The target is PTS sugar transporter subunit IIB from Mediterraneibacter: MQGRPVKILIACGSGIATSTLAAQGVREICEERGIEAVIQKSNMSEVMSKASQVDIVFTTNMYREELPVPLMSVTALITGIGEEAVKKKCGDLLEEVASKI

The starting nanobody, numbered sequentially along its chain, is: EVQLQASGGGLVQAGGSLRLSCAASGRNFVAVITAWFRQAPGKEREFVTAINGIDGRTSYTDSVKGRFTISRDNAKNTVYLEMNSLKPEDTAVYYCATTQIYDVPDVSLESEFAYWGQGTQVTVSS

Predicted structure:
Amino acid sequence: MQGRPVKILIACGSGIATSTLAAQGVREICEERGIEAVIQKSNMSEVMSKASQVDIVFTTNMYREELPVPLMSVTALITGIGEEAVKKKCGDLLEEVASKI
Amino acid sequence: EVQLQASGGGLVQAGGSLRLSCAASGRNFVAVITAWFRQAPGKEREFVTAINGIDGRTSYTDSVKGRFTISRDNAKNTVYLEMNSLKPEDTAVYYCATTQIYDVPDVSLESEFAYWGQGTQVTVSS
């Protein structure tokens, strides 16, 4: 059982609309899975410095630096291409993260 | 802080079997993708197999397909390598490596993995 909300960082390269849409998609996934979460947004330049303050990072851009927490692209939530597969993968990763905190 | 412990190596006759373990420790650490690499004496380290611990996808180098099976136990944060029908050519130090990045385009590349265990020696005698 999850002891506290999962802290999620959503990082986007540009565009307020992109980050809002990604956050909405991730929030829906958390709701569907029964995962309590707190979501914060950032730009890509802040990812490294903020990653240590969260449990998981989602990005809408290509980002491949190793972080102290899991990292996954959710670009498909924005484009709609492969959205069902990304929702499953994102939810599965969130469940694993929630089980570790 | 994050430690990978590779174990289970040893000496075995050709045709025998071994089970390697790679246990990850660390507060809240999630080993998203774990791979095994091996290095035979005088050779460069080479990719053996990998598993995505979240979705269960696996890949194997051709020379071990059908003989080796990689699996995971997420509750123990441990990945296993079952090695069957062992050949002298499988003799090597086996290293496990992991990353917390989900989207890895080529799991066979050492550069994709930030965390490495010490090796465990596997020796297959004929």
């Amino acid at each position: 059982m999850q002891g506290r909300p999962v802290k999620i960082l959503i990082a986007c390269g540009s565009g307020i609309a992109t980050s809002t849409l990604a956050a909405q998609g991730v929030r829906e996934i958390c709701e569907e899975r029964g995962i309590e979460a707190v979501i914060q947004k950032s730009n890509m330049s802040e990812v490294m410095s903020k990653a240590s303050q969260v449990d998981i990072v989602f990005t809408t851009n290509m980002y491949r630096e190793e972080l102290p927490v899991p990292l996954m692209s959710v670009t498909a939530l924005i484009t709609g291409i492969g959205e069902e597969a990304v929702k499953k993968k994102c939810g599965d990763l969130l469940e694993e993260v929630a089980s570790k905190i | 802080e994050v430690q990978l412990q590779a174990s289970g190596g040893g000496l075995v006759q050709a045709g025998g079997s071994l089970r390697l373990s790679c246990a990850a420790s660390g507060r809240n650490f999630v080993a998203v993708i774990t791979a095994w690499f091996r290095q035979a004496p005088g050779k460069e380290r080479e990719f053996v197999t990998a598993i995505n611990g979240i979705d269960g996808r696996t890949s194997y180098t051709d020379s071990v397909k059908g003989r080796f099976t990689i699996s995971r136990d997420n509750a123990k944060n441990t990945v296993y390598l079952e090695m069957n029908s062992l050949k002298p050519e499988d003799t090597a130090v086996y290293y496990c490596a992991t990353t917390q990045i989900y989207d890895v385009p080529d799991v066979s590349l050492e550069s994709e993995f930030a965390y490495w265990g010490q090796g465990t020696q596997v020796t297959v005698s004929s």

All structures and binding outcomes here are computed rather than measured.

With Val30Trp in place, the binder is predicted to fall far short of the starting design. Val30, in CDR1, nestles against the target's Pro70, Val97 and Lys100, whereas the tryptophan mutant finds no convincing binding position. The indole ring is probably too large for that space.

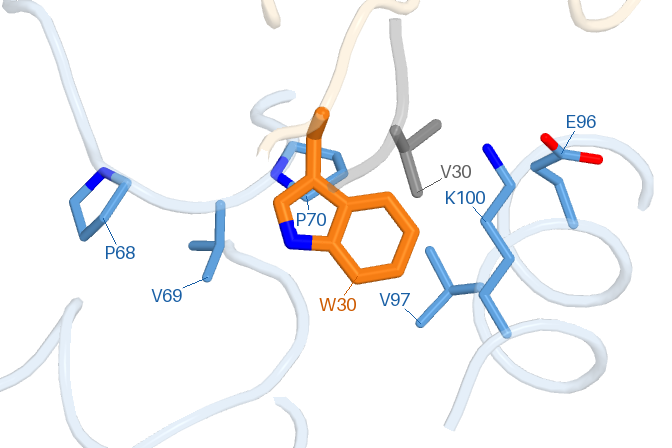
Val30Trp near target Pro70, Val97 and Lys100, with the old side chain gray, the new one orange and target residues blue. These views use one predicted model apiece and draw its polar contacts as dashes; the text follows the consensus of the predictions, so the two can differ.

The modelled interaction between the target and the Pro105Tyr mutant benefits, and the replacement is kept. Proline and tyrosine at this CDR3 position both lie against target Arg64, so the gain involves no new partner. An aromatic ring may simply offer arginine a broader surface to rest on.

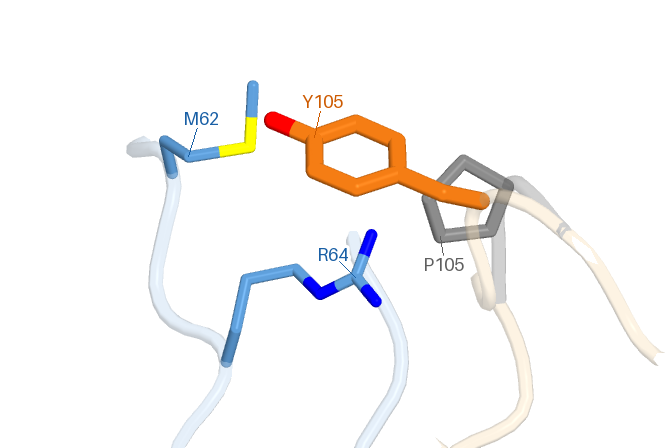
Pro105Tyr beside target Met62 and Arg64.

Val32Pro/Gln100Phe is expected to leave the binder much less able to bind than the best design so far. Val32 in CDR1 only grazes target Pro70 and Leu93, but Gln100 in CDR3 lies along target Val69 and Pro70 and hydrogen bonds with Glu66, Pro68 and Leu71. The mutant cannot be placed reliably. Proline could distort CDR1, or phenylalanine could crowd the CDR3 contact.

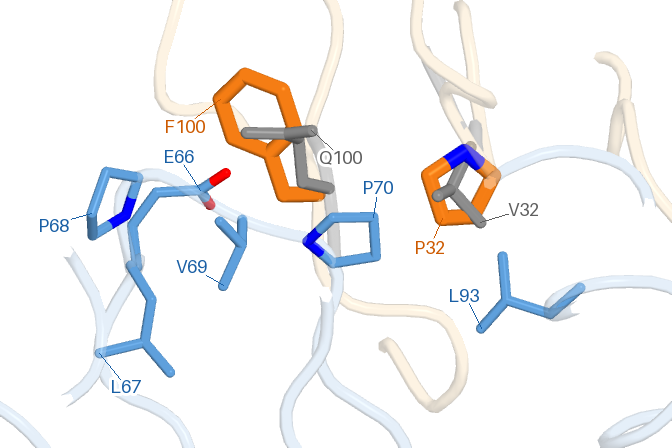
Val32Pro/Gln100Phe laid onto the earlier design's pose, with target Glu66 through Pro70 and Leu93.

With Ile54Leu/Ala114Arg, the binder is predicted to underperform the best design so far by a wide margin. Ile54 in CDR2 rests on Asp92, Leu93 and Glu96 of a target helix, and Ala114 in CDR3 touches target Glu66. Although arginine would complement that glutamate's charge, no dependable complex emerges. Its bulk or leucine's different branching could be responsible.

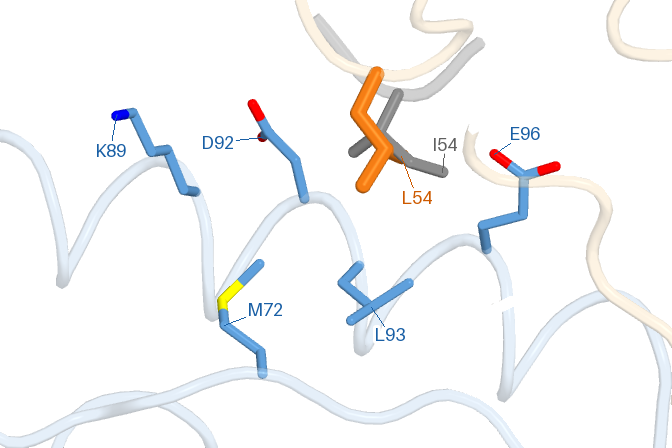
Ile54Leu against target Asp92, Leu93 and Glu96.

The computed interaction with the Asp103Ser mutant is essentially unaffected, and aspartate stays. This CDR3 residue keeps its backbone hydrogen bond to target Arg64 but loses its side-chain bond to the backbone of target Ser73, which suggests that the latter contributes little.

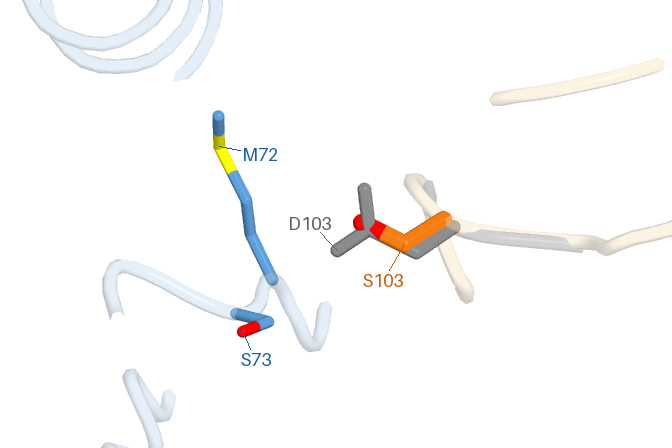
Asp103Ser near target Met72 and Ser73.

Tyr102Val is expected to leave the binder far less able to bind the target. Like tyrosine, valine at this CDR3 position pairs its backbone with target Leu71 and touches Met72 and Lys89, but it presumably fills the space less well. Elsewhere, framework Asn74 loses its hydrogen bond to target Lys100, and new contacts from binder Val30 to target Glu96 and Lys100 do not compensate.

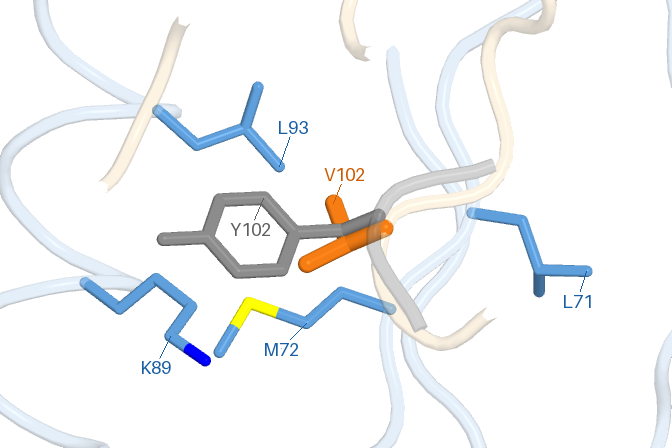
Tyr102Val among target Leu71, Met72, Lys89 and Leu93.

Carrying Val104Leu, the binder is predicted to perform far below the best design so far. Val104 in CDR3 only brushes target Arg64, yet the mutant has no well-defined binding position. The contacts do not explain this, though valine might help hold the loop in shape.

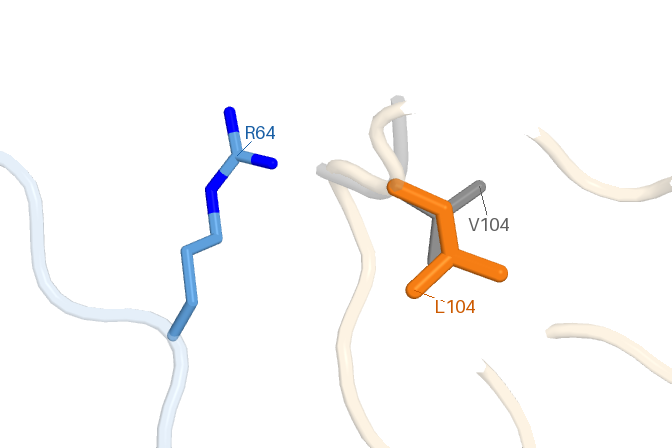
Val104Leu next to target Arg64.

The predicted interaction between the target and the Gly53Asn/Asp103Glu mutant improves, so both replacements carry forward. Position 53 in CDR2 makes no lasting target contact before or after. The longer Glu103 retains the hydrogen bonds to target Arg64 and Ser73 and now also leans on Met72 and Ser73, while binder Val30 picks up contact with target Lys100. The added packing may help, but so may an indirect effect of Asn53 on its loop.

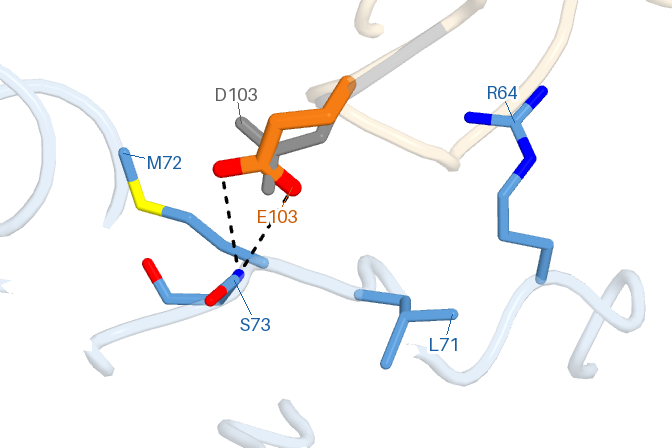
Asp103Glu with target Arg64, Leu71, Met72 and Ser73.

Ile101Asp/Tyr105Glu is expected to make the binder much less able to bind. In CDR3, binder Ile101 sits against target Arg64, Glu66 and Leu71, and Tyr105 against Arg64. With acids at these positions, the binder no longer docks convincingly. The arginine's positive charge apparently does not make up for lost nonpolar surface, and Asp101 may also repel target Glu66.

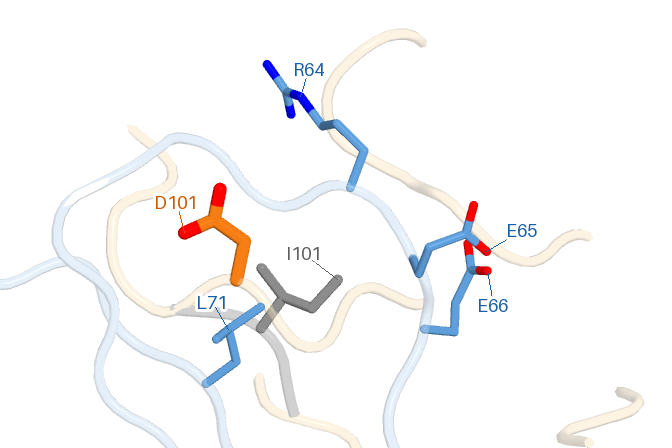
Binder Ile101Asp near target Arg64, Glu66 and Leu71.

With Asn52His/Asp55Glu in place, the binder is predicted to outperform the best design so far, and both CDR2 replacements are kept. Position 52 has no steady contact either way, but Glu55 reaches target Lys89 to form a salt bridge that the shorter aspartate lacks. Binder Glu103 also pairs with Lys89, giving up target Met72 and Ser73, and binder Tyr102 gains contact with target Leu93. The benefit could come from this wider rearrangement, and neither replacement can be credited alone.

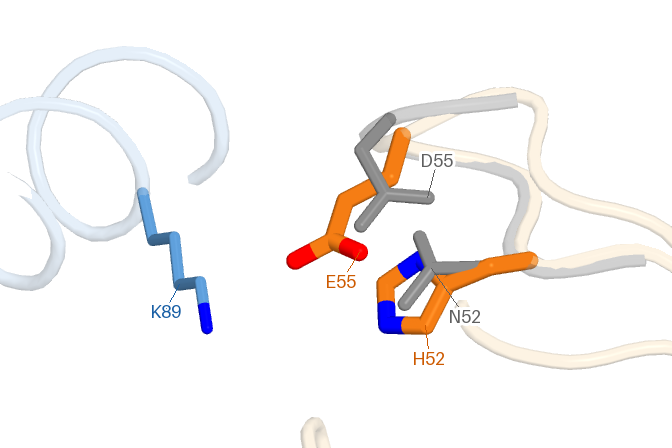
Asn52His/Asp55Glu with target Lys89.

The modelled interaction with the Tyr102Phe mutant hardly changes, so tyrosine remains. Phenylalanine preserves the backbone pairing with target Leu71 and the packing against Met72, Lys89 and Leu93. Set beside the valine result, this suggests that the ring matters and the hydroxyl is dispensable.

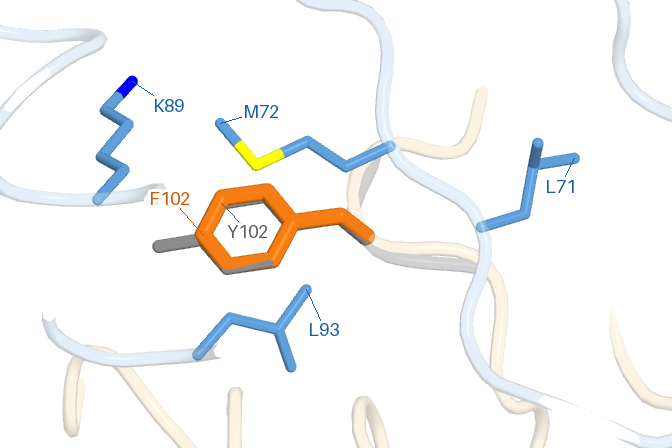
Tyr102Phe among target Leu71, Met72, Lys89 and Leu93.

Ile54Leu/Glu55Tyr is expected to leave the binder far less capable of binding. Leu54 still meets target Leu93 and Glu96 but loses Asp92, Tyr55 trades the salt bridge with target Lys89 for simple packing, and binder Tyr102 slips off target Leu93. Ile54Leu now features in two large losses, which makes it suspect, although each time another replacement accompanies it.

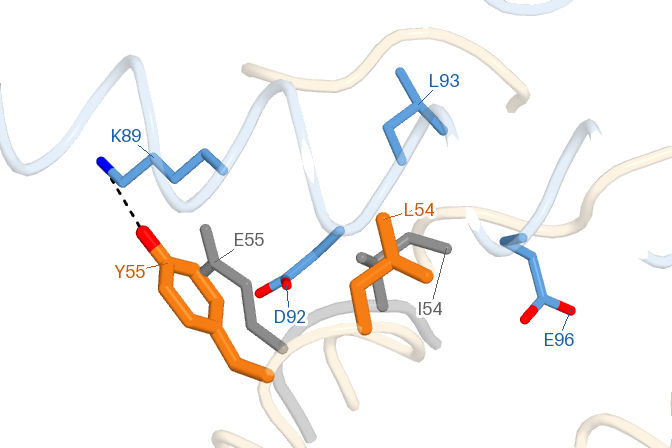
Ile54Leu/Glu55Tyr along target Lys89, Asp92, Leu93 and Glu96.

With Gln100Leu/Glu103Ser, the binder is predicted to roughly match the best design so far, and neither replacement is adopted. Leu100 loses the side-chain hydrogen bond to target Pro68 but lies against Pro68 and Val69, with its backbone bonds to Glu66 and Leu71 intact. Ser103 gives up the bonds to target Arg64 and Lys89. New contacts may offset this: binder Val32 meets target Pro70, while binder Asn77 and Tyr115 hydrogen bond to target Lys100 and the Leu67 backbone, respectively.

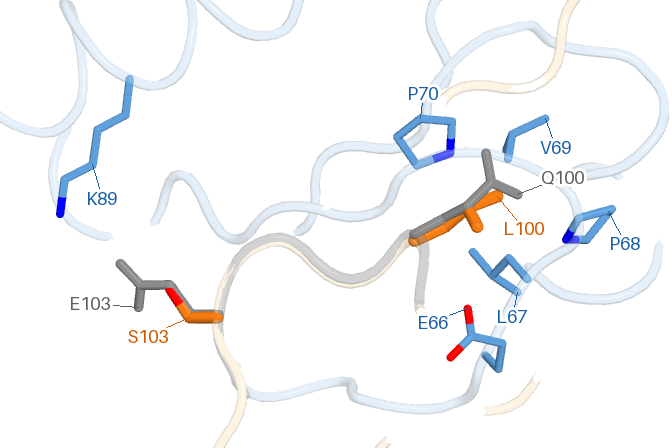
Gln100Leu/Glu103Ser with target Glu66 through Pro70 and Lys89.

The computed interaction between the target and the Phe29Ile/Ile54Val mutant suffers. Position 29 in CDR1 only skims target Lys100 with either side chain, while the shorter Val54 keeps target Asp92 and Leu93 but no longer reaches Glu96. Reduced coverage of the helix is a plausible cause, though Phe29 could also be supporting its own loop.

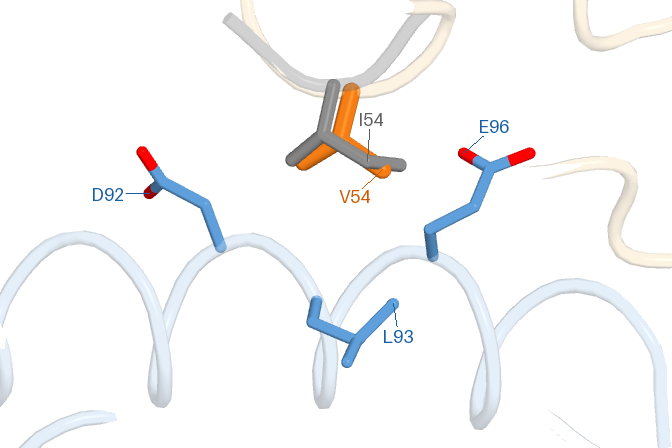
Ile54Val against target Asp92, Leu93 and Glu96.

Tyr102Leu is expected to leave the binder much less able to bind the target. Leucine holds on to target Leu71, Met72 and Lys89 but misses Leu93, and binder Glu103 loses its salt bridge to Lys89. As with valine, being hydrophobic seems insufficient where a large, flat ring fits.

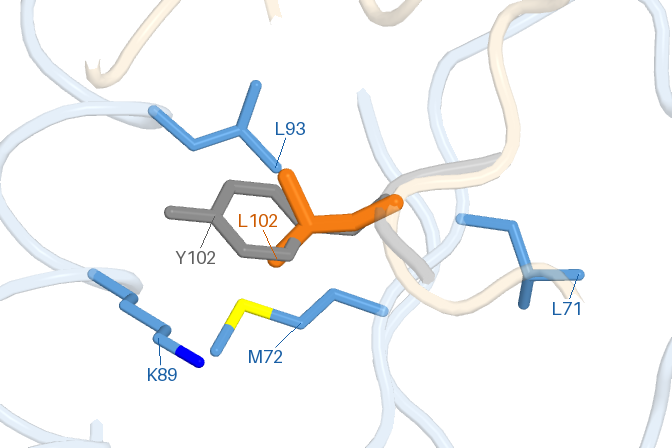
Tyr102Leu among target Leu71, Met72, Lys89 and Leu93.

With Val32Ala/Thr99Gly in place, the binder is predicted to trail the best design so far by a long way. These replacements trim Val32, which lightly touches target Pro70 and Leu93, and remove the CDR3 hydroxyl that hydrogen bonds to target Glu66. No reliable binding position remains. The lost bond, a floppier CDR3 or weaker support beneath the loops could each contribute.

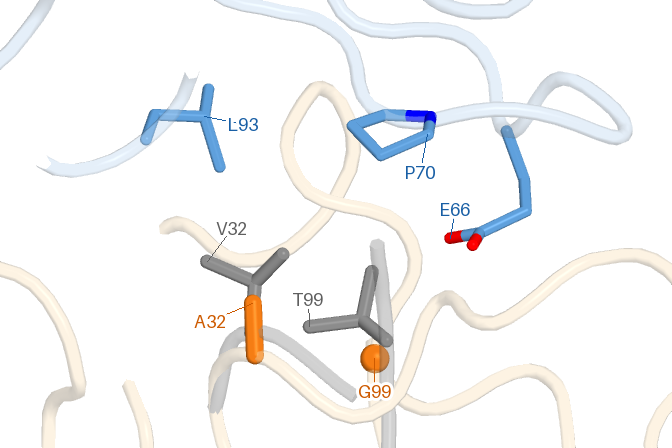
Val32Ala/Thr99Gly laid onto the earlier design's pose, with target Glu66, Pro70 and Leu93.

The predicted interaction is largely unaffected by Gln100Leu alone, and glutamine stays. Leucine keeps the backbone bonds to target Glu66 and Leu71 and lies along Pro68, Val69 and Pro70, so glutamine's side-chain hydrogen bond looks replaceable. Binder Glu55 also loses its salt bridge to target Lys89 without an evident net cost. Since Gln100Leu/Glu103Ser fares similarly, serine at 103 appears close to neutral too.

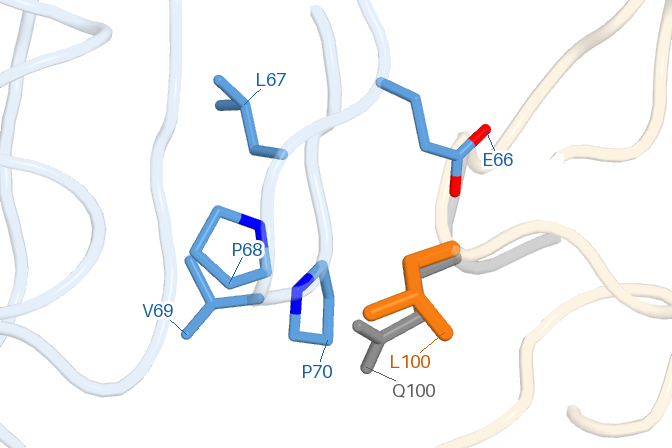
Gln100Leu alongside target Glu66 through Pro70.

Glu55Gln/Tyr115Met is expected to leave the binder about as able to bind as before, and it is not carried forward. Gln55 cannot form the salt bridge with target Lys89, and both Met115 in CDR3 and binder Ile101 lose touch with target Glu66. Either these contacts are minor, or they are balanced by new ones from binder Val30, Val32 and Asn77 to target Glu96, Pro70 and Lys100, respectively.

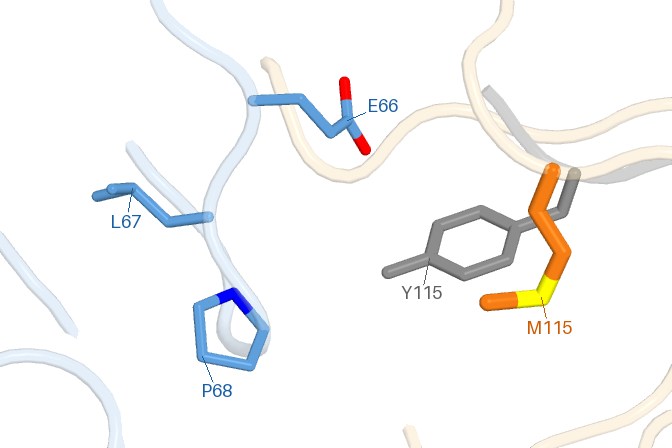
Tyr115Met near target Glu66, Leu67 and Pro68.

The best design overall carries Asn52His/Gly53Asn/Asp55Glu/Asp103Glu/Pro105Tyr. It is predicted to bind far better than the starting nanobody, with a confidently modelled interface. Its sequence is: EVQLQASGGGLVQAGGSLRLSCAASGRNFVAVITAWFRQAPGKEREFVTAIHNIEGRTSYTDSVKGRFTISRDNAKNTVYLEMNSLKPEDTAVYYCATTQIYEVYDVSLESEFAYWGQGTQVTVSS

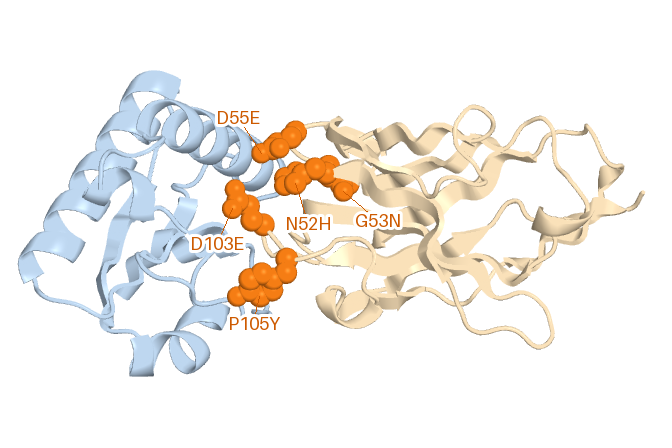
The whole final complex, with the target pale blue, the binder pale orange and the side chains that differ from the start as orange spheres.

For this target, the predictions favor a CDR3 that runs along Arg64 to Met72, with binder positions 100 and 102 pairing their backbones with target Leu71. The clearest side-chain preference is an aromatic ring at 102, either tyrosine or phenylalanine, set against target Met72, Lys89 and Leu93. Position 100 accepts glutamine or leucine, and tyrosine is favored over proline at 105, beside target Arg64. Binder Thr99 and Ile101, which meet target Glu66, are sensible to retain, though the evidence for them comes only from paired replacements.

Along the target's Lys89 to Lys100 helix, the predictions favor a compact valine at binder position 30 and, less certainly, isoleucine at 54. Glutamates at 55 and 103 complement target Lys89 and each arrives in an improved mutant, but their salt bridges can be lost with little net change, so they appear optional.

The predictions argue against tryptophan at binder position 30, valine or leucine at 102, leucine at 104, and acids at 101 and 105 together. They also suggest caution with proline or glycine replacements around 32 and 99, and with assuming that a residue is free to change just because it makes little contact with the target.